# Mutating an antibody Fv against a STAS domain-containing protein

The starting design was an antibody Fv, modelled with its heavy (VH) and light (VL) variable domains both touching a STAS domain-containing protein.

Target sequence: MSLIFKGNVAHLVDQVTVEDAETLLEWLTQQPVGKVNLKKLEHLHAANLQVLMATCPKVTAWPANPDTRAWLDAALQQS

Starting design: VH: EVQLVESGGGLVQPGGSLRLSCAASGLTISDYTMRWVRQAPGKGLEWVSLINIHGNTHYADSVKGRFIISRHNSKNILYLQMNSLRAEDTAVYFCARGSRHLSLDVWGQGTAVTVSA VL: DIQLTQSPSFLSASVGDRVTITCRASQGILSVLAWYQQKPGRAPKLLIYAASRLQSGVPSRFSGSGSGTVFTLTISSLQPEDFATYYCQQMLSYSATFGQGTKLEIK

Here is the predicted structure of the unmutated complex.
Amino acid sequence: MSLIFKGNVAHLVDQVTVEDAETLLEWLTQQPVGKVNLKKLEHLHAANLQVLMATCPKVTAWPANPDTRAWLDAALQQS
Amino acid sequence: EVQLVESGGGLVQPGGSLRLSCAASGLTISDYTMRWVRQAPGKGLEWVSLINIHGNTHYADSVKGRFIISRHNSKNILYLQMNSLRAEDTAVYFCARGSRHLSLDVWGQGTAVTVSA
Amino acid sequence: DIQLTQSPSFLSASVGDRVTITCRASQGILSVLAWYQQKPGRAPKLLIYAASRLQSGVPSRFSGSGSGTVFTLTISSLQPEDFATYYCQQMLSYSATFGQGTKLEIK
Repeated sequence: MSLIFKGNVAHLVDQVTVEDAETLLEWLTQQPVGKVNLKKLEHLHAANLQVLMATCPKVTAWPANPDTRAWLDAALQQS
Repeated sequence: EVQLVESGGGLVQPGGSLRLSCAASGLTISDYTMRWVRQAPGKGLEWVSLINIHGNTHYADSVKGRFIISRHNSKNILYLQMNSLRAEDTAVYFCARGSRHLSLDVWGQGTAVTVSA
Repeated sequence: DIQLTQSPSFLSASVGDRVTITCRASQGILSVLAWYQQKPGRAPKLLIYAASRLQSGVPSRFSGSGSGTVFTLTISSLQPEDFATYYCQQMLSYSATFGQGTKLEIK
């Protein structure tokens, strides 16, 4: 269960893979203000990173995993 | 009613500079990714530059280091500073709004730039 | 950069015809593809976004389909006002490349 949609927030959980990218894109582009919660995220395929960079959602929580947090913080600050 | 209006185009010699402006009404430009797109006479559309909601900028390789996109949020104006102009920069320059659906849903009418000796 | 190749580059058709324009991406772009119509001396006008979604105010005779690398724009019954140049565009990457255009002319 890699994507969980609650209200106007997408929760990216555990392993978010290439197969998830179209679903994440479709959901984020339908929201007036797209929000993502990354607290439980362990792995994010590059296709989903492209989706996050293209849609520029608000991040409501950063990954609890420190290695994942460091990588995403660096990658998303360059966008 | 949402509108984008470009200005600042004209005739300039190679090596010269121009600053294009894009005045927005009915939208707040800092809420959107804003883009410049150009079209040389008789040619297709070519992306030039963007500034996103975080203020980060990106450029086409053909203009990187010569063009600077910026915005003035309180005036609601997007700018394109064009330096070291070349003949191949001759084009109509459009500003456009990046929609949340990842498309360019609002365009200005364009402003013409001619770079000729 | 992601390259977009449109086919055909030039199309001659009659009012009432069904026409199809194809856009091929050099790599996968999910459904992040838009179609624009441009008439001479005018700004482009958005027709289709997200590969298949019709922009508000665009006639329903326009439709889009596809995902990944191959996309189509279809006009089901060509009207006189549809003679224009059509462009596809991807916006998955920052280099929001356009196809080279398809000029649609009256036969």

Residues are numbered sequentially along each chain, not by an antibody scheme. All structures and binding outcomes here were computed, and none was measured.

VL faced the target's helices. In CDR-L1, Leu30 rested on target Ala21, Glu22 and Leu25, Ser31 hydrogen-bonded to Glu22, and Val32 lay against Leu25. In CDR-L3, Leu92 met target Gln50 and Tyr94 met Met53.

In VH, CDR-H3 Leu102 packed against target Thr29 and Ala54, while Arg100 and His101 hydrogen-bonded to the backbone of target Pro32 and Thr29, respectively. CDR-H2 reached the target's loops, with Ile53 against Cys56 and both Asn52 and Asn56 bonded to the backbone of Ser79.

## 1. VL p.Leu92Gln

The VL p.Leu92Gln variant was expected to bind far more weakly than the running best, then the starting design. Leucine had packed against target Gln50, and with glutamine the complex could not be modelled reliably. A polar amide probably made a poor substitute for a nonpolar surface against this helix.

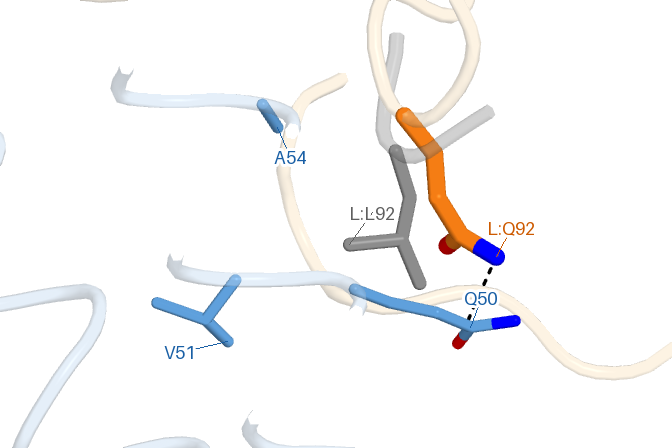
VL p.Leu92Gln beside target Gln50, Val51 and Ala54, with the old side chain gray, the new one orange and target residues blue. Dashes in these pictures mark polar contacts in a single prediction; some don't hold up in repeat predictions, and the text doesn't count them.

## 2. VH p.Leu102Phe

For VH p.Leu102Phe, predicted affinity was greatly diminished versus the running best. Leucine had lain against target Thr29 and Ala54, whereas the variant had no dependable placement. Phenylalanine is also hydrophobic, so its larger, rigid ring may have been the problem.

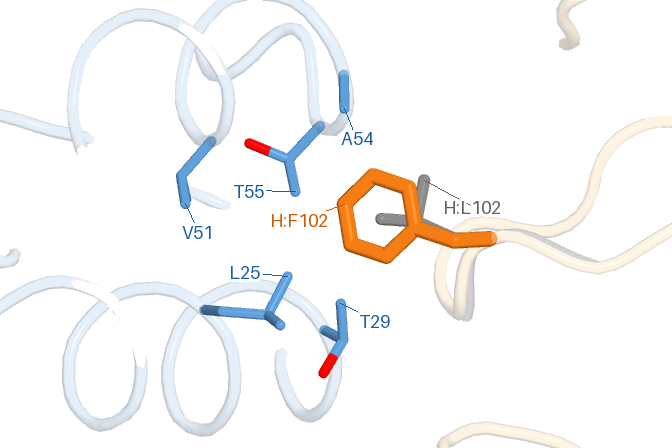
VH p.Leu102Phe laid onto the earlier design's pose, with target Leu25, Thr29, Val51, Ala54 and Thr55.

## 3. VH p.His58Ser + VL p.Ile29Val

Together, VH p.His58Ser + VL p.Ile29Val seemed to help predicted binding, and this design became the running best. VH His58 had grazed target Gln78 and Ser79, but serine made no consistent contact, nor did either residue at VL 29.

Nearby, VH His54 gained packing against target Gln78, and VH Asn56 traded its Ser79 contacts for a hydrogen bond to the Gln77 backbone. The smaller serine may have let the target's tail settle differently, although neither mutation could be credited separately.

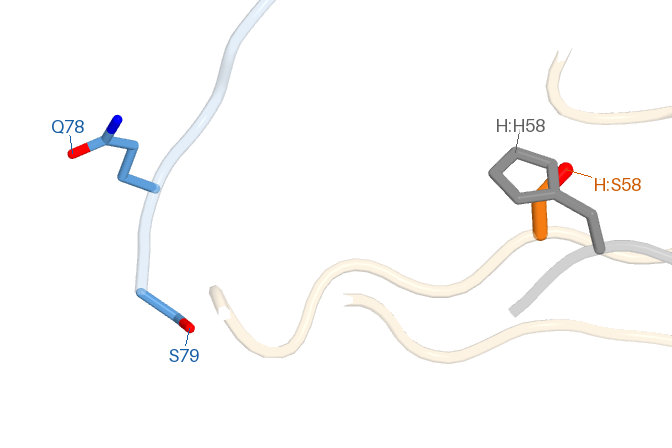
VH p.His58Ser with target Gln78 and Ser79.

## 4. VL p.Leu92Val

With VL p.Leu92Val introduced, predicted affinity fell far below that of the running best, in which leucine touched both target Gln50 and Val51. No credible binding arrangement emerged. Valine is nonpolar but shorter and branched next to the backbone, so it may have failed to reach the same surface.

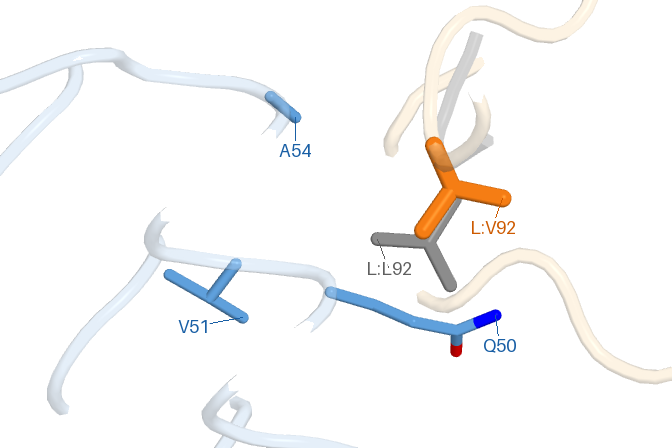
VL p.Leu92Val with target Gln50, Val51 and Ala54.

## 5. VL p.Leu92Phe

The VL p.Leu92Phe variant was expected to bind more weakly than the running best. The ring kept the contact with target Gln50 but met Ala47 instead of Val51. A large nonpolar group apparently sustained docking better than glutamine or valine, while fitting less well than leucine.

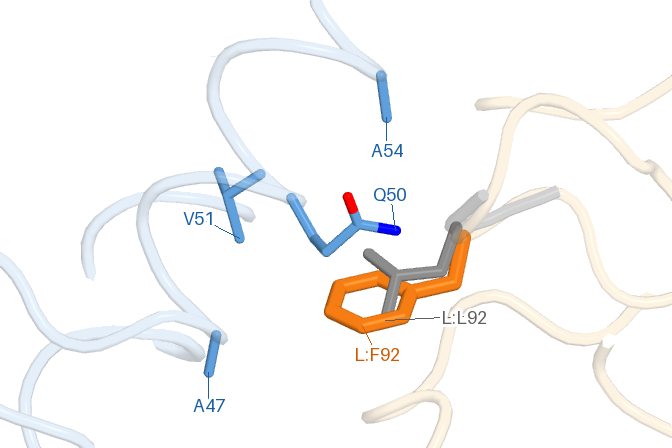
VL p.Leu92Phe with target Ala47, Gln50, Val51 and Ala54.

## 6. VL p.Ser93Asn

For VL p.Ser93Asn, computed affinity was diminished versus the running best. Both serine and asparagine only brushed target Gln50. However, neighbouring VL Tyr94 lost its packing against target Met53, and VH His54 lost its contact with Gln78. The bulkier side chain may have shifted CDR-L3 without adding a useful interaction.

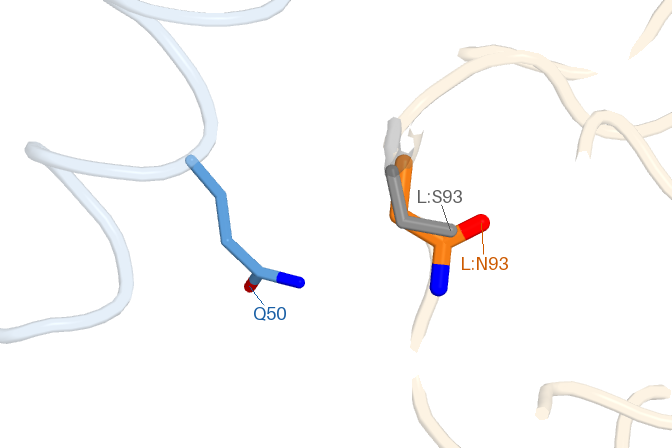
VL p.Ser93Asn with target Gln50.

## 7. VH p.Gly55Pro + VH p.Leu102Ser

The pair VH p.Gly55Pro + VH p.Leu102Ser seemed to hurt predicted binding severely relative to the running best. Gly55 had made no lasting target contact, whereas Leu102 had covered target Thr29, Ala54 and Thr55. The variant's placement was unreliable. Serine may have left that patch uncovered, or proline may have distorted CDR-H2, and the two effects could not be separated.

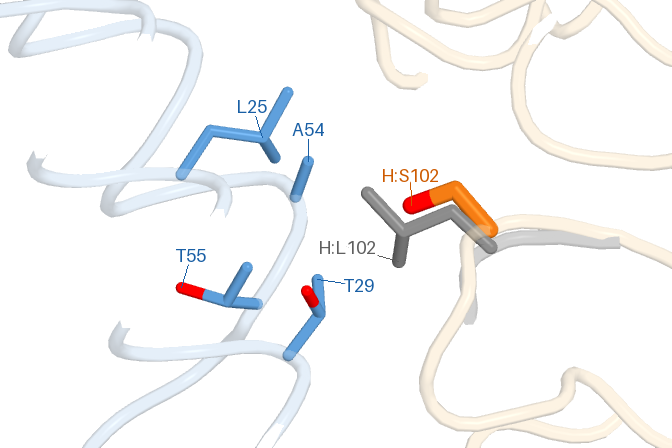
VH p.Leu102Ser laid onto the earlier design's pose, with target Leu25, Thr29, Ala54 and Thr55.

## 8. VL p.Leu92Asn

With VL p.Leu92Asn introduced, modelled affinity dropped sharply from the running best. Leucine's packing against target Gln50 and Val51 gave way to an uncertain complex. Asparagine resembles leucine in outline but is polar, suggesting that the site needed hydrophobic character as well as shape.

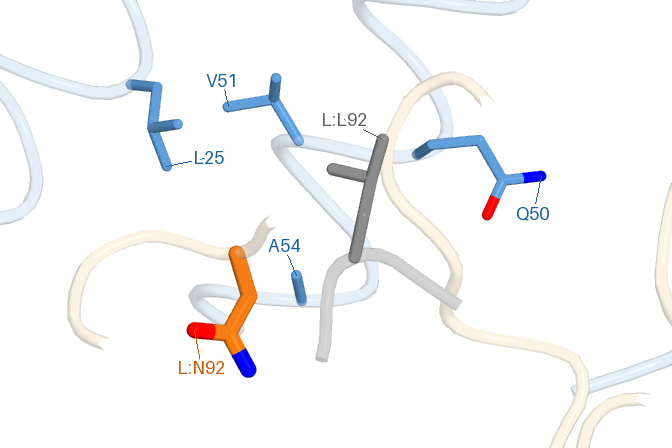
VL p.Leu92Asn with target Leu25, Gln50, Val51 and Ala54.

## 9. VH p.Arg100Lys

The VH p.Arg100Lys variant was expected to bind about as tightly as the running best, which was kept. Arginine at this stage only skimmed target Thr29, Gln31 and Pro32, and lysine did likewise. Either long, positive side chain appeared adequate for such a light contact.

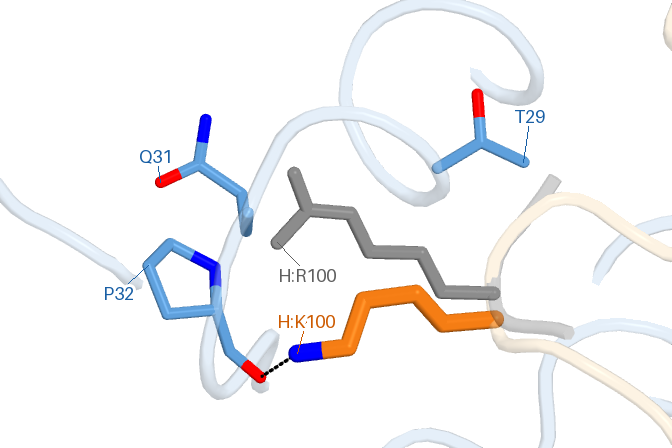
VH p.Arg100Lys with target Thr29, Gln31 and Pro32.

## 10. VL p.Ser93Gly

For VL p.Ser93Gly, predicted affinity improved over the running best, and the mutation was carried forward. Where serine had grazed target Gln50, glycine formed a backbone-to-backbone hydrogen bond with it. VL Tyr94 gained a hydrogen bond to the target Leu76 backbone and packing against Gln78.

In exchange, VH His54 lost its packing on target Gln78, and VH Asn56 its bond to Gln77. Glycine has no side chain and unusual backbone freedom, which probably let CDR-L3 approach the helix more closely.

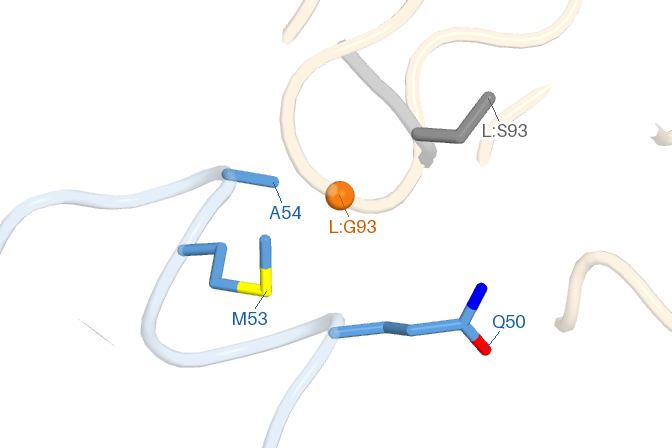
VL p.Ser93Gly with target Gln50, Met53 and Ala54.

## 11. VH p.Ile53Pro

VH p.Ile53Pro seemed not to matter for predicted binding, and the running best was unchanged. Proline packed against target Cys56 as isoleucine had, suggesting that either nonpolar group sufficed. VH His54 lost a hydrogen bond to the Cys56 backbone. Meanwhile VH Arg100 and His101 gained bonds to the target Thr29 backbone, and Arg100 also packed against that residue, possibly offsetting the loss.

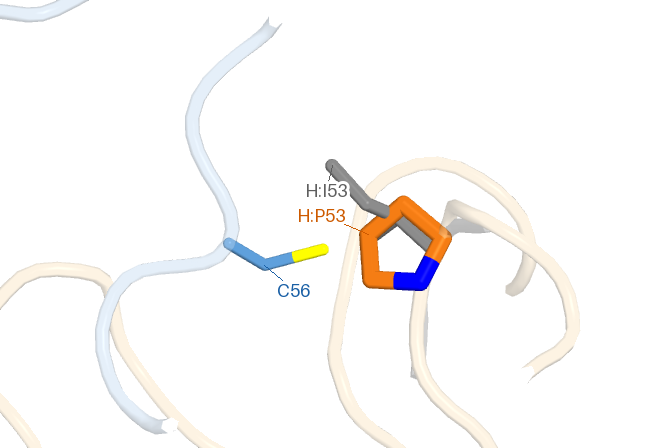
VH p.Ile53Pro with target Cys56.

## 12. VL p.Gly93Asp

With VL p.Gly93Asp introduced, computed affinity fell relative to the running best. The backbone hydrogen bond to target Gln50 became a glancing contact. VL Tyr94 lost its hold on target Leu76 and Gln78, and VH His54 lost its bond to the Pro57 backbone. Restoring a side chain probably undid the close approach that glycine allowed.

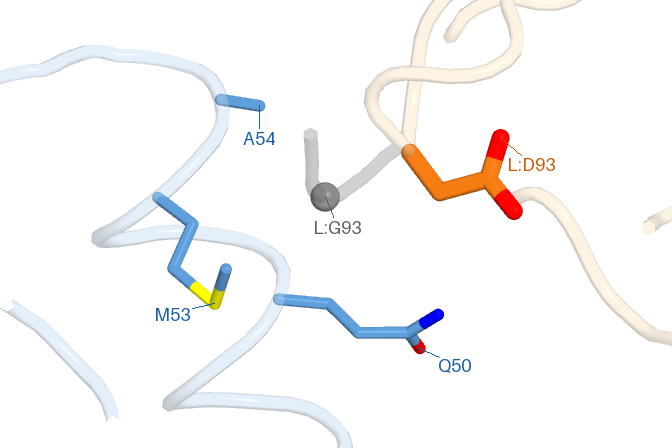
VL p.Gly93Asp with target Gln50, Met53 and Ala54.

## 13. VL p.Gly93Leu

The VL p.Gly93Leu variant was expected to bind less tightly than the running best. Leucine packed against target Gln50 but gave up the backbone bond. Hydrogen bonds from VL Tyr94 to target Leu76 and from VH His54 to Cys56 and Pro57 also disappeared, although VH Arg100 gained one to Pro32. Since charged and nonpolar replacements both fared worse than glycine, bulk or lost flexibility was the likelier cause.

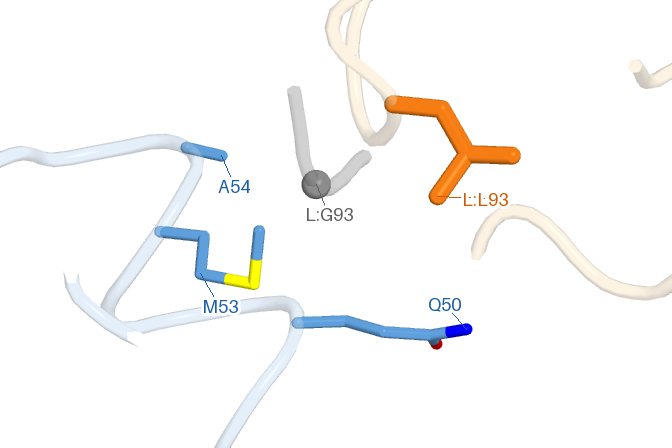
VL p.Gly93Leu with target Gln50, Met53 and Ala54.

## 14. VL p.Leu92Pro

For VL p.Leu92Pro, predicted affinity was greatly reduced versus the running best. Leucine had spanned target Gln50 and Val51, and no trustworthy complex was obtained without it here. Proline's compact ring probably lacked the necessary reach and may also have constrained CDR-L3.

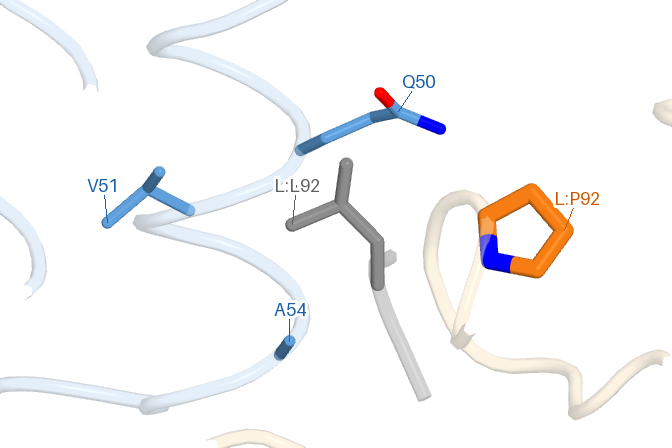
VL p.Leu92Pro with target Gln50, Val51 and Ala54.

## 15. VL p.Ala96Gly

VL p.Ala96Gly seemed to help predicted binding relative to the running best and was retained. Neither alanine nor glycine touched the target consistently, but VH His101 gained a hydrogen bond to the target Thr29 backbone. Removing the methyl group may have let the loops adjust, though the contacts did not establish how.

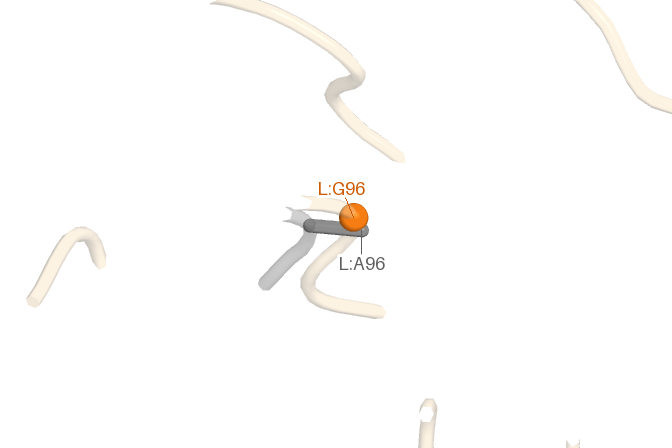
VL p.Ala96Gly, with no target residue close enough to be drawn.

## The final design

The best design overall was design 15, which carried VH p.His58Ser + VL p.Ile29Val + VL p.Ser93Gly + VL p.Ala96Gly. Its interface was modelled with confidence, and its predicted binding was far better than that of the starting design.

Final sequence: VH: EVQLVESGGGLVQPGGSLRLSCAASGLTISDYTMRWVRQAPGKGLEWVSLINIHGNTSYADSVKGRFIISRHNSKNILYLQMNSLRAEDTAVYFCARGSRHLSLDVWGQGTAVTVSA VL: DIQLTQSPSFLSASVGDRVTITCRASQGVLSVLAWYQQKPGRAPKLLIYAASRLQSGVPSRFSGSGSGTVFTLTISSLQPEDFATYYCQQMLGYSGTFGQGTKLEIK

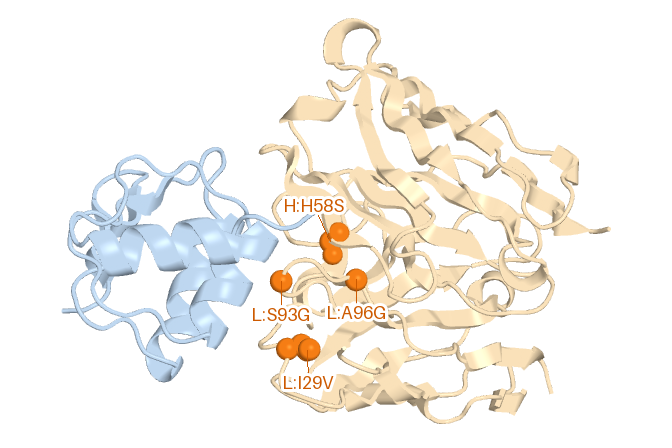
The final complex, with the target pale blue, the binder pale orange and side chains that differ from the start as orange spheres.

## What the predictions favored against this target

The predictions favored leucine at two positions facing the target's helices: VL 92 against target Gln50 and Val51, and VH 102 against target Thr29, Ala54 and Thr55. Polar, shorter and aromatic replacements all fared worse at VL 92. Evidence at VH 102 was thinner, since only phenylalanine was tested alone.

Glycine was preferred at VL 93, where its backbone bonded to target Gln50 and neighbouring VL Tyr94 reached target Met53, Leu76 and Gln78. Glycine was also favored at VL 96, away from direct contact. Smaller residues at VH 58 and VL 29 were supported only as a pair.

VH 53 accepted isoleucine or proline against target Cys56, and VH 100 accepted arginine or lysine near target Gln31 and Pro32. Other final contacts came from residues never varied. VL Leu30 and Val32 covered target Leu25, VH Asn52 packed against Cys56, and VH His54, Thr57 and His101 bonded to the target backbone at Cys56 and Pro57, Gln78, and Thr29, respectively.

Overall, the predictions favored well-fitted aliphatic side chains against the helices and room for backbone hydrogen bonds beside them. They argued against replacing either leucine or adding a side chain at VL 93.